# A nanobody against a CARD domain-containing protein

The target is a CARD domain-containing protein from Pseudocrenilabrinae, possibly a single domain of it.

Target sequence: FAGASVAKNHFVDERRSKLIQRVSNITPILDDLLQKDFIDEEVYADIRAHKTSQEKMRNLLSHIVKDGDTSKEAFYQVLRKHQKMLIENLIQNSTK

Starting nanobody, numbered sequentially along the chain: EVQLVESGGGLVQAGGSLRLSCVASGIVLSQTTTAWYRQPPGNERDWVATIHYDYITYADSVKGRFTVSRDNAKNTLYLQMNSLEPEDTATYYCWDTDNYIWGQGTLVTVSS

Predicted starting complex, target first:
């Protein structure tokens, strides 16, 4: 264990740029998060108002990161459900 | 049917260590995603750590103190908890992320 500056961060922090770039269909993800009470109706509507998937993801990540590690993990599991192949690819490319 | 059974909880003084076990049946742990959660008294369940095949992540509050490992021959997931603090007091649950199955939990109490 090296608790140094290279300590592993949560998946959504480590892959922020790739998630913004590559997740294009965000609506099922937002629906699932709303149903699970990880975002409220006001946040849901605000995110949907953005024009591009990149802006939607950027704003979603901002809310998730602020809410802490349990919210990050919930989001990761929702991503695994709706973006299965992308998430598997990002995990496989993280090891070395 | 999938079953997860946690064990190893107990009373320990601050600074101490415990190892929790989660024995699985009905699934193969090396081929699934499993997590540790904990529920402090009177609070919601908080995420502790996830293992997805050989990819492991931890909550910031436990990094460097807790270690997840798996024994594939025994189909058992472990949580080694070191440098325990009173804030680690909780019921610890093993969770099968893919089948949405919780274990029954094992209580860890850390006294000062």
């Amino acid at each position: 264990f090296a608790g140094a500056s290279v300590a592993k961060n949560h998946f959504v922090d480590e892959r922020r740029s790739k998630l913004i770039q590559r997740v294009s269909n965000i609506t099922p993800i937002l629906d699932d998060l709303l149903q699970k009470d990880f975002i409220d109706e006001e946040v849901y509507a605000d995110i949907r108002a953005h024009k591009t998937s990149q802006e939607k993801m950027r704003n979603l990540l901002s809310h998730i990161v602020k809410d802490g590690d349990t919210s990050k993990e919930a989001f990761y599991q929702v991503l695994r459900k709706h973006q299965k192949m992308l998430i598997e690819n990002l995990i496989q490319n993280s090891t070395k | 049917e999938v079953q997860l059974v946690e064990s190893g909880g107990g009373l320990v003084q601050a600074g101490g260590s415990l190892r929790l076990s989660c024995v699985a049946s009905g699934i193969v742990l090396s081929q699934t995603t499993t997590a540790w959660y904990r529920q402090p008294p009177g609070n919601e369940r908080d995420w502790v750590a996830t293992i997805h095949y050989d990819y492991i992540t931890y909550a910031d509050s436990v990094k460097g103190r807790f270690t997840v490992s798996r024994d594939n021959a025994k189909n058992t997931l472990y949580l080694q908890m070191n440098s325990l603090e009173p804030e680690d007091t909780a019921t610890y649950y093993c969770w099968d992320t893919d089948n949405y199955i919780w274990g029954q939990g094992t209580l860890v109490t850390v006294s000062s």

Every structure and binding outcome described here is computed, not measured.

## Step 1: T50V, H52F, A59L, D98T

In the binder's CDR2, T50 hydrogen-bonds to target E73, H52 bonds to target E88 and rests on I91, and A59 lies against target D69. In CDR3, D98 forms a salt bridge with target R80.

The predicted binding outlook is strongly negative. No reliable pose emerges. Giving up so many polar pairings together may be the cause, but no single replacement can be blamed.

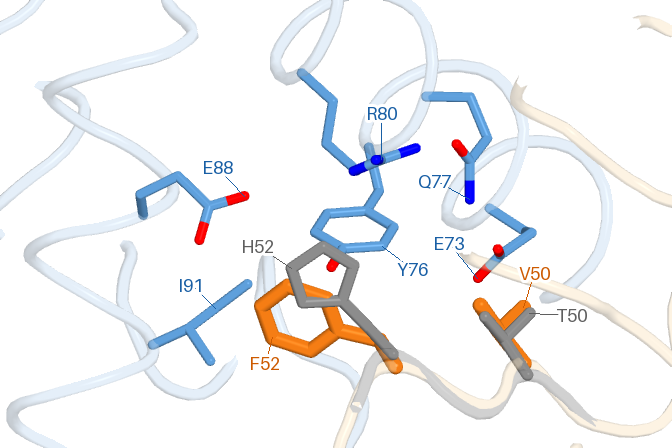
H52F and T50V laid onto the parent's pose near target E73, R80, E88 and I91, with old side chains gray, new ones orange and target residues blue. Throughout, dashed lines are the polar contacts of just the one model drawn; only those that persist from model to model count as bonds in the text.

## Step 2: T33D, Y53L, T57A, Y100Q

Binder T33, in CDR1, hydrogen-bonds to and packs against target R80. The others make only glancing contact: Y53 with target E88, T57 with target F11 and E73, and Y100 with target K81.

These replacements are predicted to improve binding, and the variant becomes the parent sequence. D33 forms a salt bridge with target R80 and a hydrogen bond to Y76. L53 and A57 remain marginal, and Q100 loses contact. Binder Y55 gains a bond to the backbone of target F11 but leaves I91. A carboxylate beside arginine plausibly helps, although its share is not isolated.

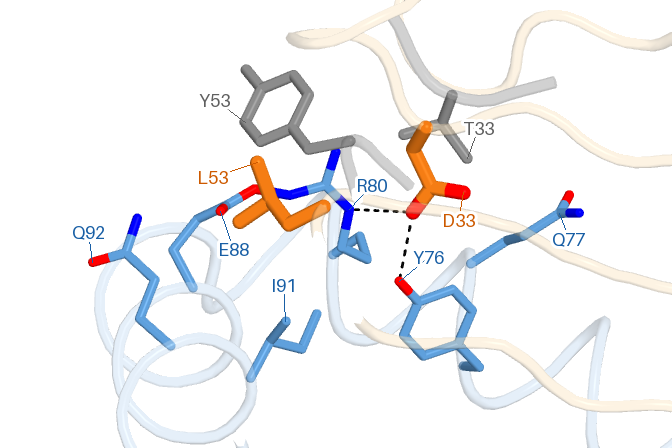
T33D and Y53L near target Y76, R80, E88, I91 and Q92.

## Step 3: V28I, Q31S, T34M, Q100K

Binder V28, Q31 and T34 in CDR1, and Q100 in CDR3, have no lasting contact with the target.

The variant is predicted to bind less tightly than the parent sequence and is set aside. The new residues also stay out of contact, so the interface does not explain the decline.

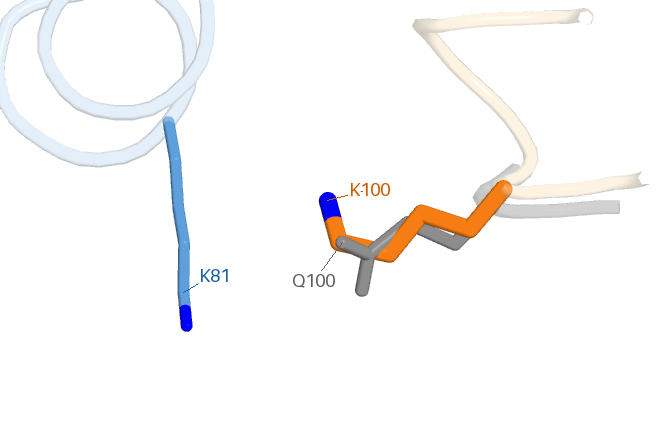
Q100K with target K81.

## Step 4: T50E, L53V, I56L, D98N

Binder T50 bonds to target E73, and D98 pairs with target R80. L53 grazes target E88, I91 and Q92, while I56 grazes target A7.

The computed outlook is very unfavorable, and the binder finds no dependable pose. Glutamate at 50 would face another acid, and asparagine at 98 cannot offset arginine's charge. Either could contribute.

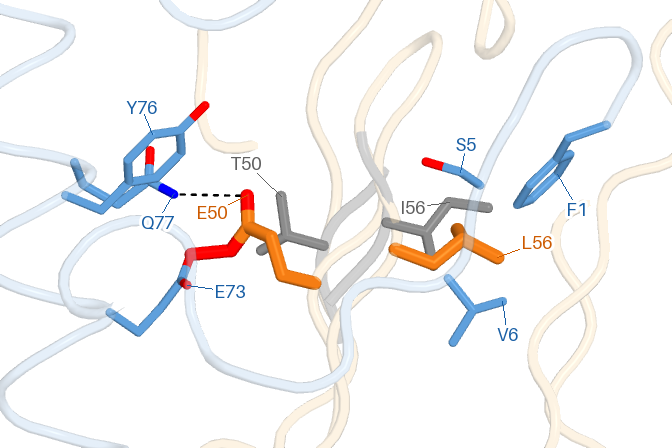
T50E and I56L with target S5, V6, E73 and Y76.

## Step 5: L53N, D54Y, I56V, T97N

Binder D54 packs against target T95, and T97 against target Q77. L53 and I56 touch the target only lightly.

The replacements have little net effect on predicted binding, so the parent sequence stays. N53 loses contact, while N97 keeps target Q77. Binder Y54 and V56 make backbone-to-backbone hydrogen bonds with target S5, and V56 also with A7. Binder V56 and Y58 pack against target V6. Extra contacts with this N-terminal stretch evidently need not bring an advantage.

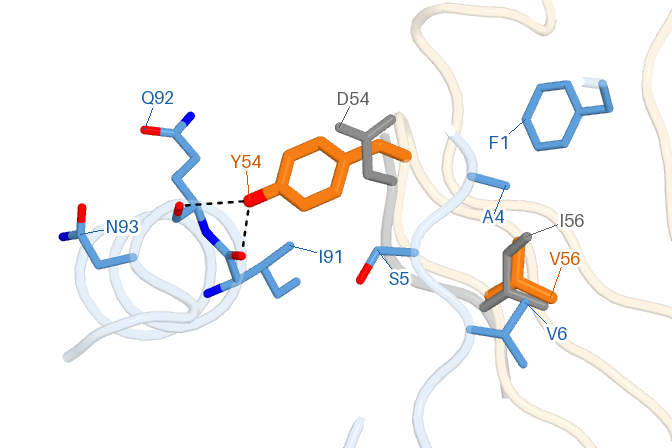
D54Y and I56V with target A4, S5, V6 and I91.

## Step 6: D33F, H52E, L53Y, T97Q

Binder D33 engages target Y76 and R80, and H52 bonds to target E88 while packing against it and I91. L53 is peripheral, and T97 rests on target Q77.

The modelled complex is much weaker than the parent's. F33 packs against target Y76 and Q77, while E52 takes over the bond to Y76 and the salt bridge to R80. Y53 is out of contact, and Q97 keeps target Q77. Binder I56 gains contacts along target S5 to A7, but D98 loses target R80 and Y55 loses its packing on target F11. The relocated acid apparently cannot make up for the original arrangement.

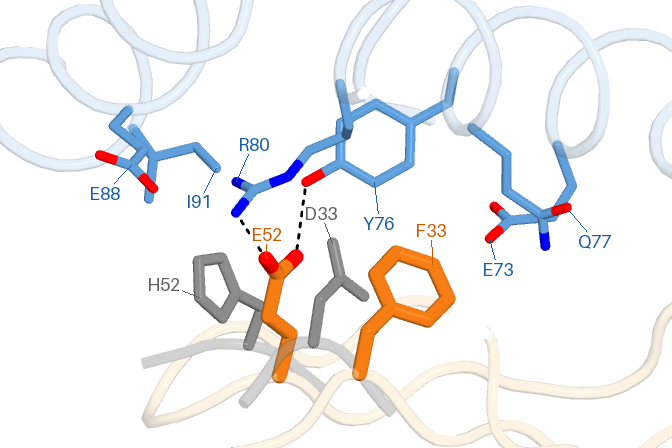
D33F and H52E with target Y76, Q77, R80, E88 and I91.

## Step 7: D33N, A59V

Binder D33 has its hydrogen bond to target Y76 and salt bridge to R80. A59 sits against target D69.

The predicted outlook is negative, and the parent sequence is retained. N33 keeps the hydrogen bond and packing but loses the salt bridge, and V59 only skims target D69. Binder D98 gains a salt bridge to target K84, while framework W47 loses its backbone hydrogen bond to target T70. Lost charge, a branched side chain fitting poorly at 59, or both may be responsible.

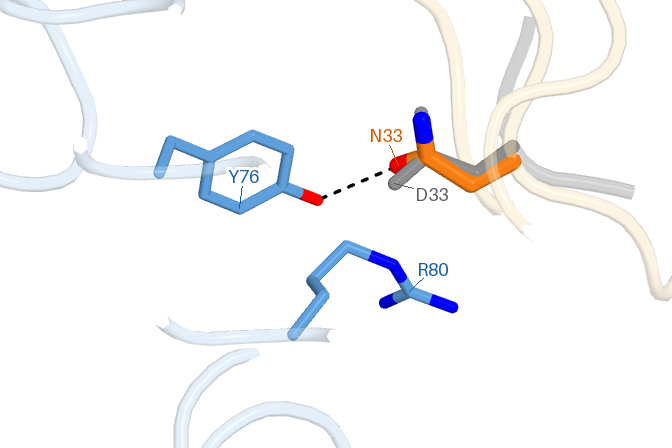
D33N with target Y76 and R80.

## Step 8: Y55D, I56F, A59V, T97G

Binder Y55 bonds to the backbone of target F11 and packs against F11 and Y76. I56 brushes target A7, A59 contacts target D69, and T97 contacts target Q77.

Predicted binding falls sharply, with no credible pose. Aspartate cannot reproduce tyrosine's aromatic packing, and glycine leaves no side chain for target Q77, though their effects cannot be separated from the rest.

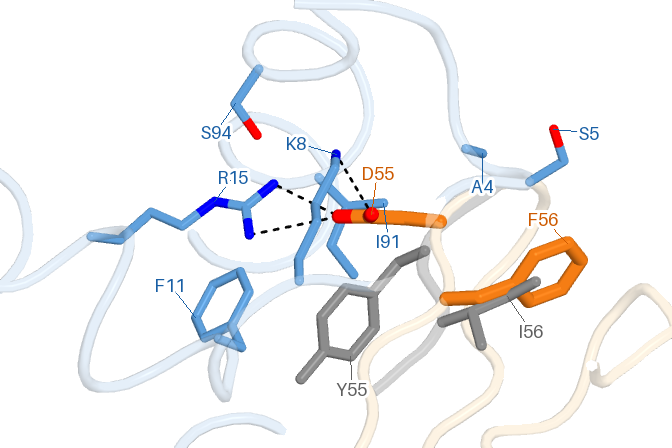
Y55D and I56F with target S5, K8, F11 and I91.

## Step 9: L53R, D98K

Binder L53 lies at the fringe of target E88, I91 and Q92. D98 pairs with target R80.

This variant is expected to bind far less tightly than the parent sequence. Its pose is unresolved. Lysine at 98 would turn attraction to the arginine into repulsion, a likely cause, though R53 may contribute.

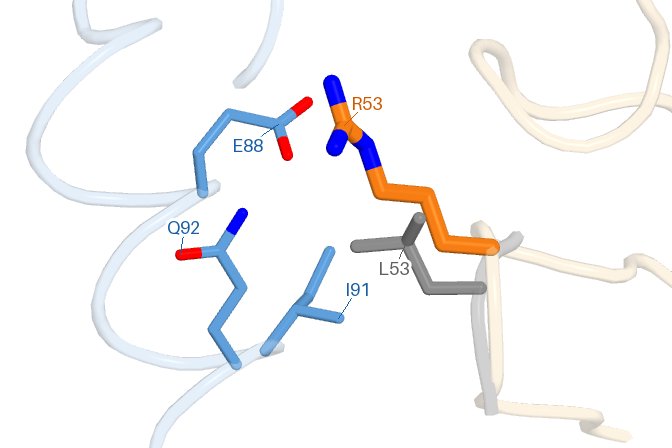
L53R laid onto the parent's pose near target E88, I91 and Q92.

## Step 10: A57T, D98K

Binder A57 just reaches target H10, and D98 again starts from its salt bridge with target R80.

The computed outlook is strongly negative. The pose shifts, K98 has no stable contact, and T57 skims target A7, N9 and F11. Binder D33 loses its packing on target Y76 and R80, H52 trades its bond to target E88 for one to Y76, and I56 meets target A4. Since threonine at 57 is present in the starting design, the charge reversal shared with step 9 is the stronger suspect.

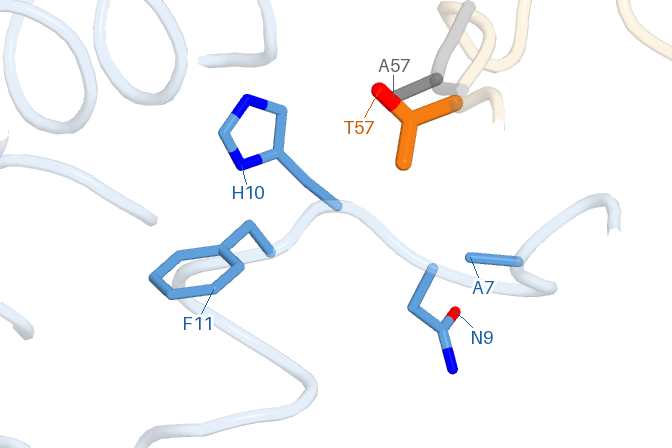
A57T with target A7, N9, H10 and F11.

## Step 11: D33L, L53N, Y55R, A59S

Binder D33 holds target Y76 and R80, and Y55 spans target F11 and Y76. L53 is at the rim, and A59 meets target D69.

The replacements are predicted to weaken binding greatly, and no trustworthy pose results. Leucine cannot hydrogen-bond through its side chain, and arginine lacks tyrosine's ring, so the grip around target Y76 may fail from both sides.

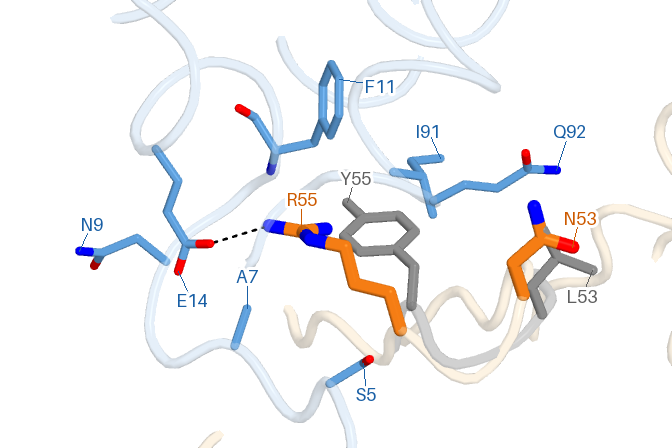
Y55R and L53N with target N9, F11, I91 and Q92.

## Step 12: A59V, D98N

Binder A59 packs against target D69, while D98 pairs with target R80.

The variant's predicted binding is far below the parent's, and its placement is uncertain. A59V accompanies a smaller decline in step 7, which points toward D98N. Asparagine is close to aspartate in shape, suggesting that the charge itself matters at 98.

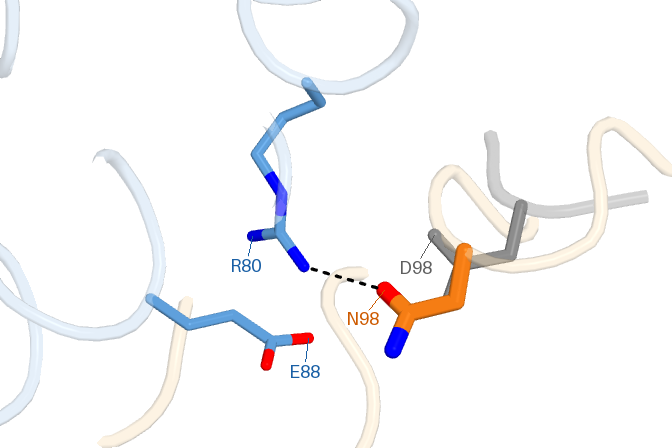
D98N with target R80 and E88.

## Step 13: D33S, T34I, A57S, Q100Y

Binder D33 bonds to target Y76 and R80, and A57 grazes target H10. T34 and Q100 have no steady partner.

The predicted outlook is neutral, and the parent sequence stands. S33 only brushes target Q77 and R80, S57 brushes target A7, Y100 brushes target K81, and I34 stays clear. Binder Y37 loses a hydrogen bond to target Q77, but I51 and I56 pack against target F1, and D54 pairs its backbone with target S5. Either these gains compensate or the salt bridge at 33 is dispensable.

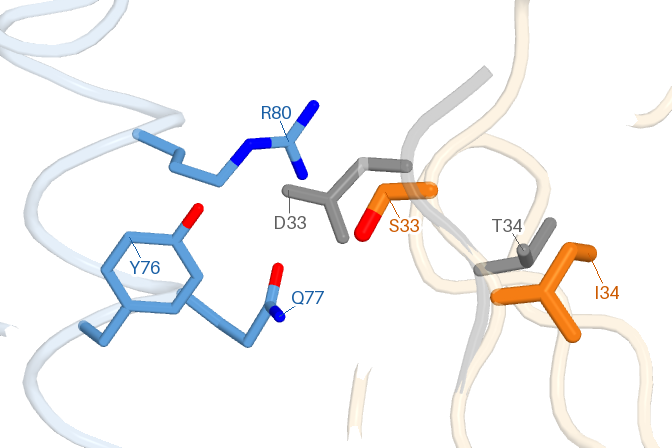
D33S and T34I with target Y76, Q77 and R80.

## Step 14: D33G, L53E, Y55H, A57S

Binder D33 and Y55 both contact target Y76, and also reach R80 and F11 respectively. L53 lies near target E88, and A57 near target H10.

Modelled binding is much poorer, with no settled pose. Glycine removes the side chain at 33, histidine shortens the reach at 55, and glutamate at 53 could repel target E88. Any of these may matter.

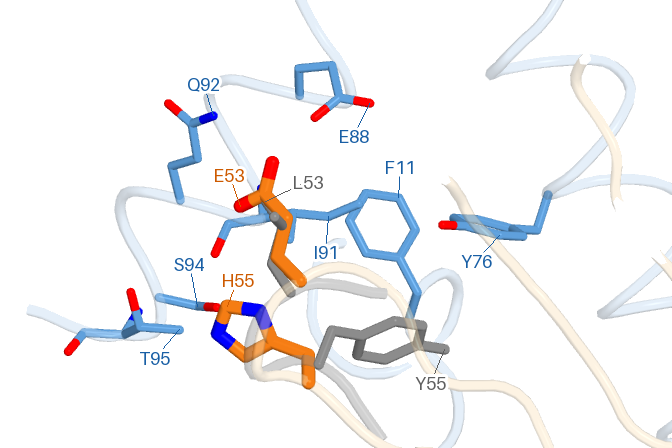
Y55H and L53E laid onto the parent's pose near target F11, Y76, E88 and I91.

## Step 15: Q31K, H52F

Binder Q31 has no regular contact. H52 hydrogen-bonds to target E88 and packs against E88 and I91.

The variant is predicted to bind more tightly and becomes the parent sequence. K31 remains out of contact. F52 gives up the hydrogen bond but packs against target R80 as well as E88 and I91. Its larger nonpolar ring probably suits isoleucine and the hydrocarbon stems of the charged residues, though an indirect effect of K31 is possible. H52F also appears in step 1, where the accompanying replacements may mask a benefit.

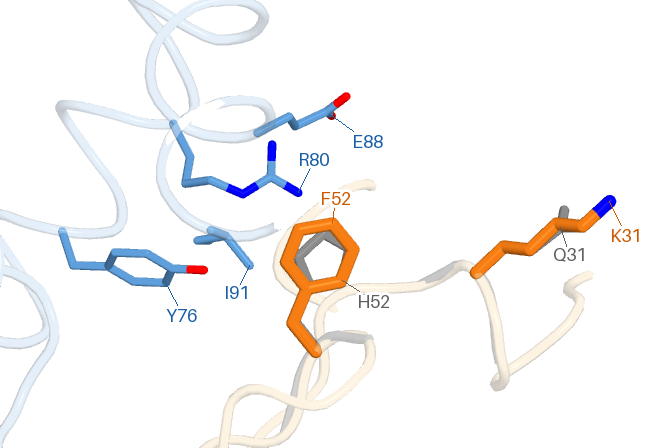
H52F and Q31K with target Y76, R80, E88 and I91.

## Step 16: D33S, T97V

Binder D33 retains its bonds to target Y76 and R80. T97 now hydrogen-bonds to target Q77 as well as packing against it.

The computed outlook is neutral, leaving the parent sequence in place. S33 still bonds to target Y76 and packs against R80, and V97 keeps the packing on target Q77. Binder T50 and Y55 gain packing on target E73 and I91 respectively, while W47 loses its backbone bond to target T70. Neither the charge at 33 nor the hydroxyl at 97 appears essential.

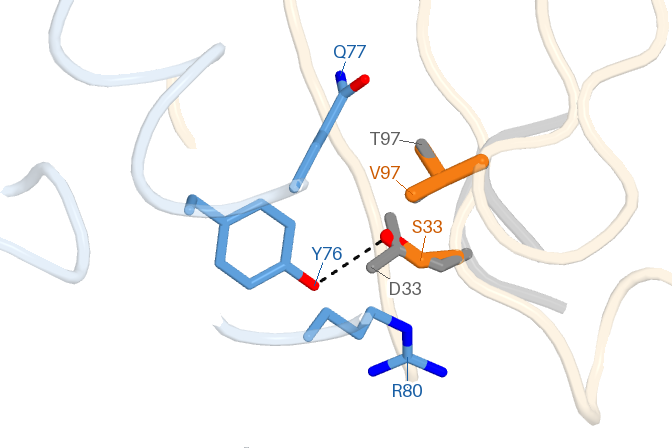
D33S and T97V with target Y76, Q77 and R80.

## Step 17: V28T, D33T, T34M, F52H

Binder V28 and T34 make no steady contact. D33 engages target Y76 and R80, and F52 covers target R80, E88 and I91.

These replacements are predicted to weaken binding substantially. T33 bonds to target R80 but not Y76, and H52 regains the bond to target E88 without the ring's packing. T28 and M34 make no contact. Binder Y55 leaves target Y76 and L53 leaves target Q92, while binder residues 54 to 56 gain contacts at target S5 and A7. Reverting both 33 and 52 probably undoes the earlier gains, although T34M also features in the decline at step 3.

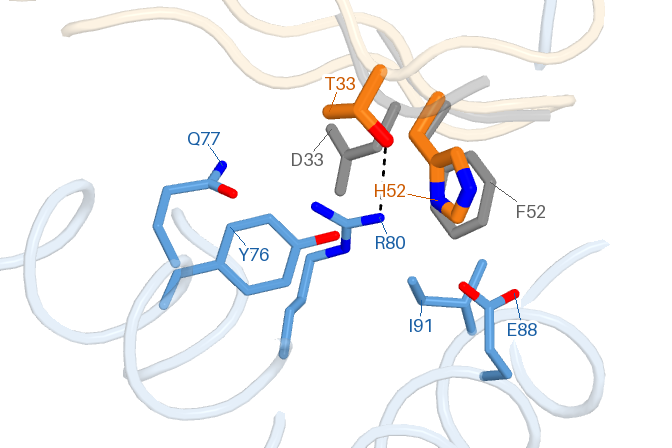
F52H and D33T with target Y76, R80, E88 and I91.

## Step 18: D33E, F52Y, A59W, T97N

Binder D33 and F52 share target R80, A59 rests on target D69, and T97 bonds to target Q77.

The variant is expected to bind far less tightly than the parent sequence, and no convincing pose is found. Every replacement enlarges a contacting side chain, so crowding is plausible, especially from tryptophan at 59.

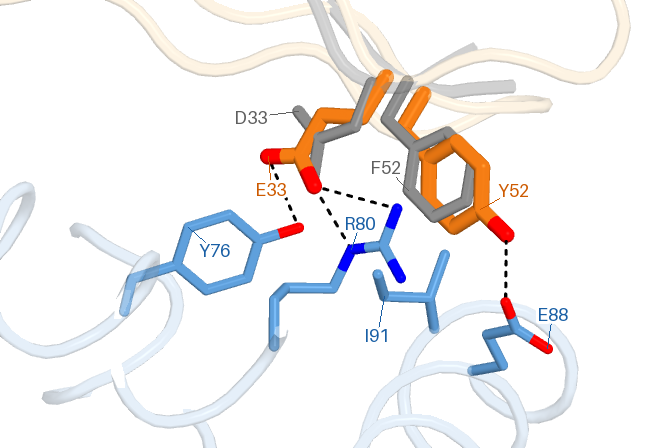
F52Y and D33E with target Y76, R80, E88 and I91.

## The resulting design

The best design is the step 15 variant, carrying Q31K, T33D, H52F, Y53L, T57A and Y100Q. It is predicted to bind far better than the starting nanobody, with a confidently modelled interface.

Final sequence: EVQLVESGGGLVQAGGSLRLSCVASGIVLSKTDTAWYRQPPGNERDWVATIFLDYIAYADSVKGRFTVSRDNAKNTLYLQMNSLEPEDTATYYCWDTDNQIWGQGTLVTVSS

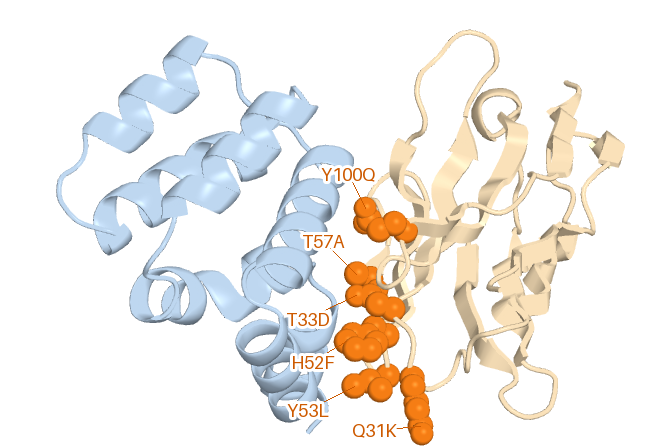
The whole final complex, with the target pale blue, the binder pale orange and side chains that differ from the start as orange spheres.

## What the target wants from a binder

The predictions favor a binder organized around target R80, with aspartates at 33 and 98 and phenylalanine at 52. The acid at 98 looks especially important: every variant without it fares far worse, although it is never replaced alone. At 33, aspartate bonds to target Y76 as well, and serine can stand in.

Aromatic side chains carry much of the packing. Binder F52 covers target R80, E88 and I91, Y55 spans target F11 and Y76, and framework W47, never varied, lies against target H10, D69, T70 and E73. Binder T50 and Y37 supply hydrogen bonds to target E73 and Q77. Small alanine is favored at 59, beside target D69, while 97 accepts threonine, valine or asparagine against target Q77 in at least some combinations.

The predictions argue against neutral or positive residues at 98, losing tyrosine at 55, and added bulk at 33 or 59, with the caution that these are all tested in combinations. Extra contacts with the target's N-terminal stretch bring no predicted net gain.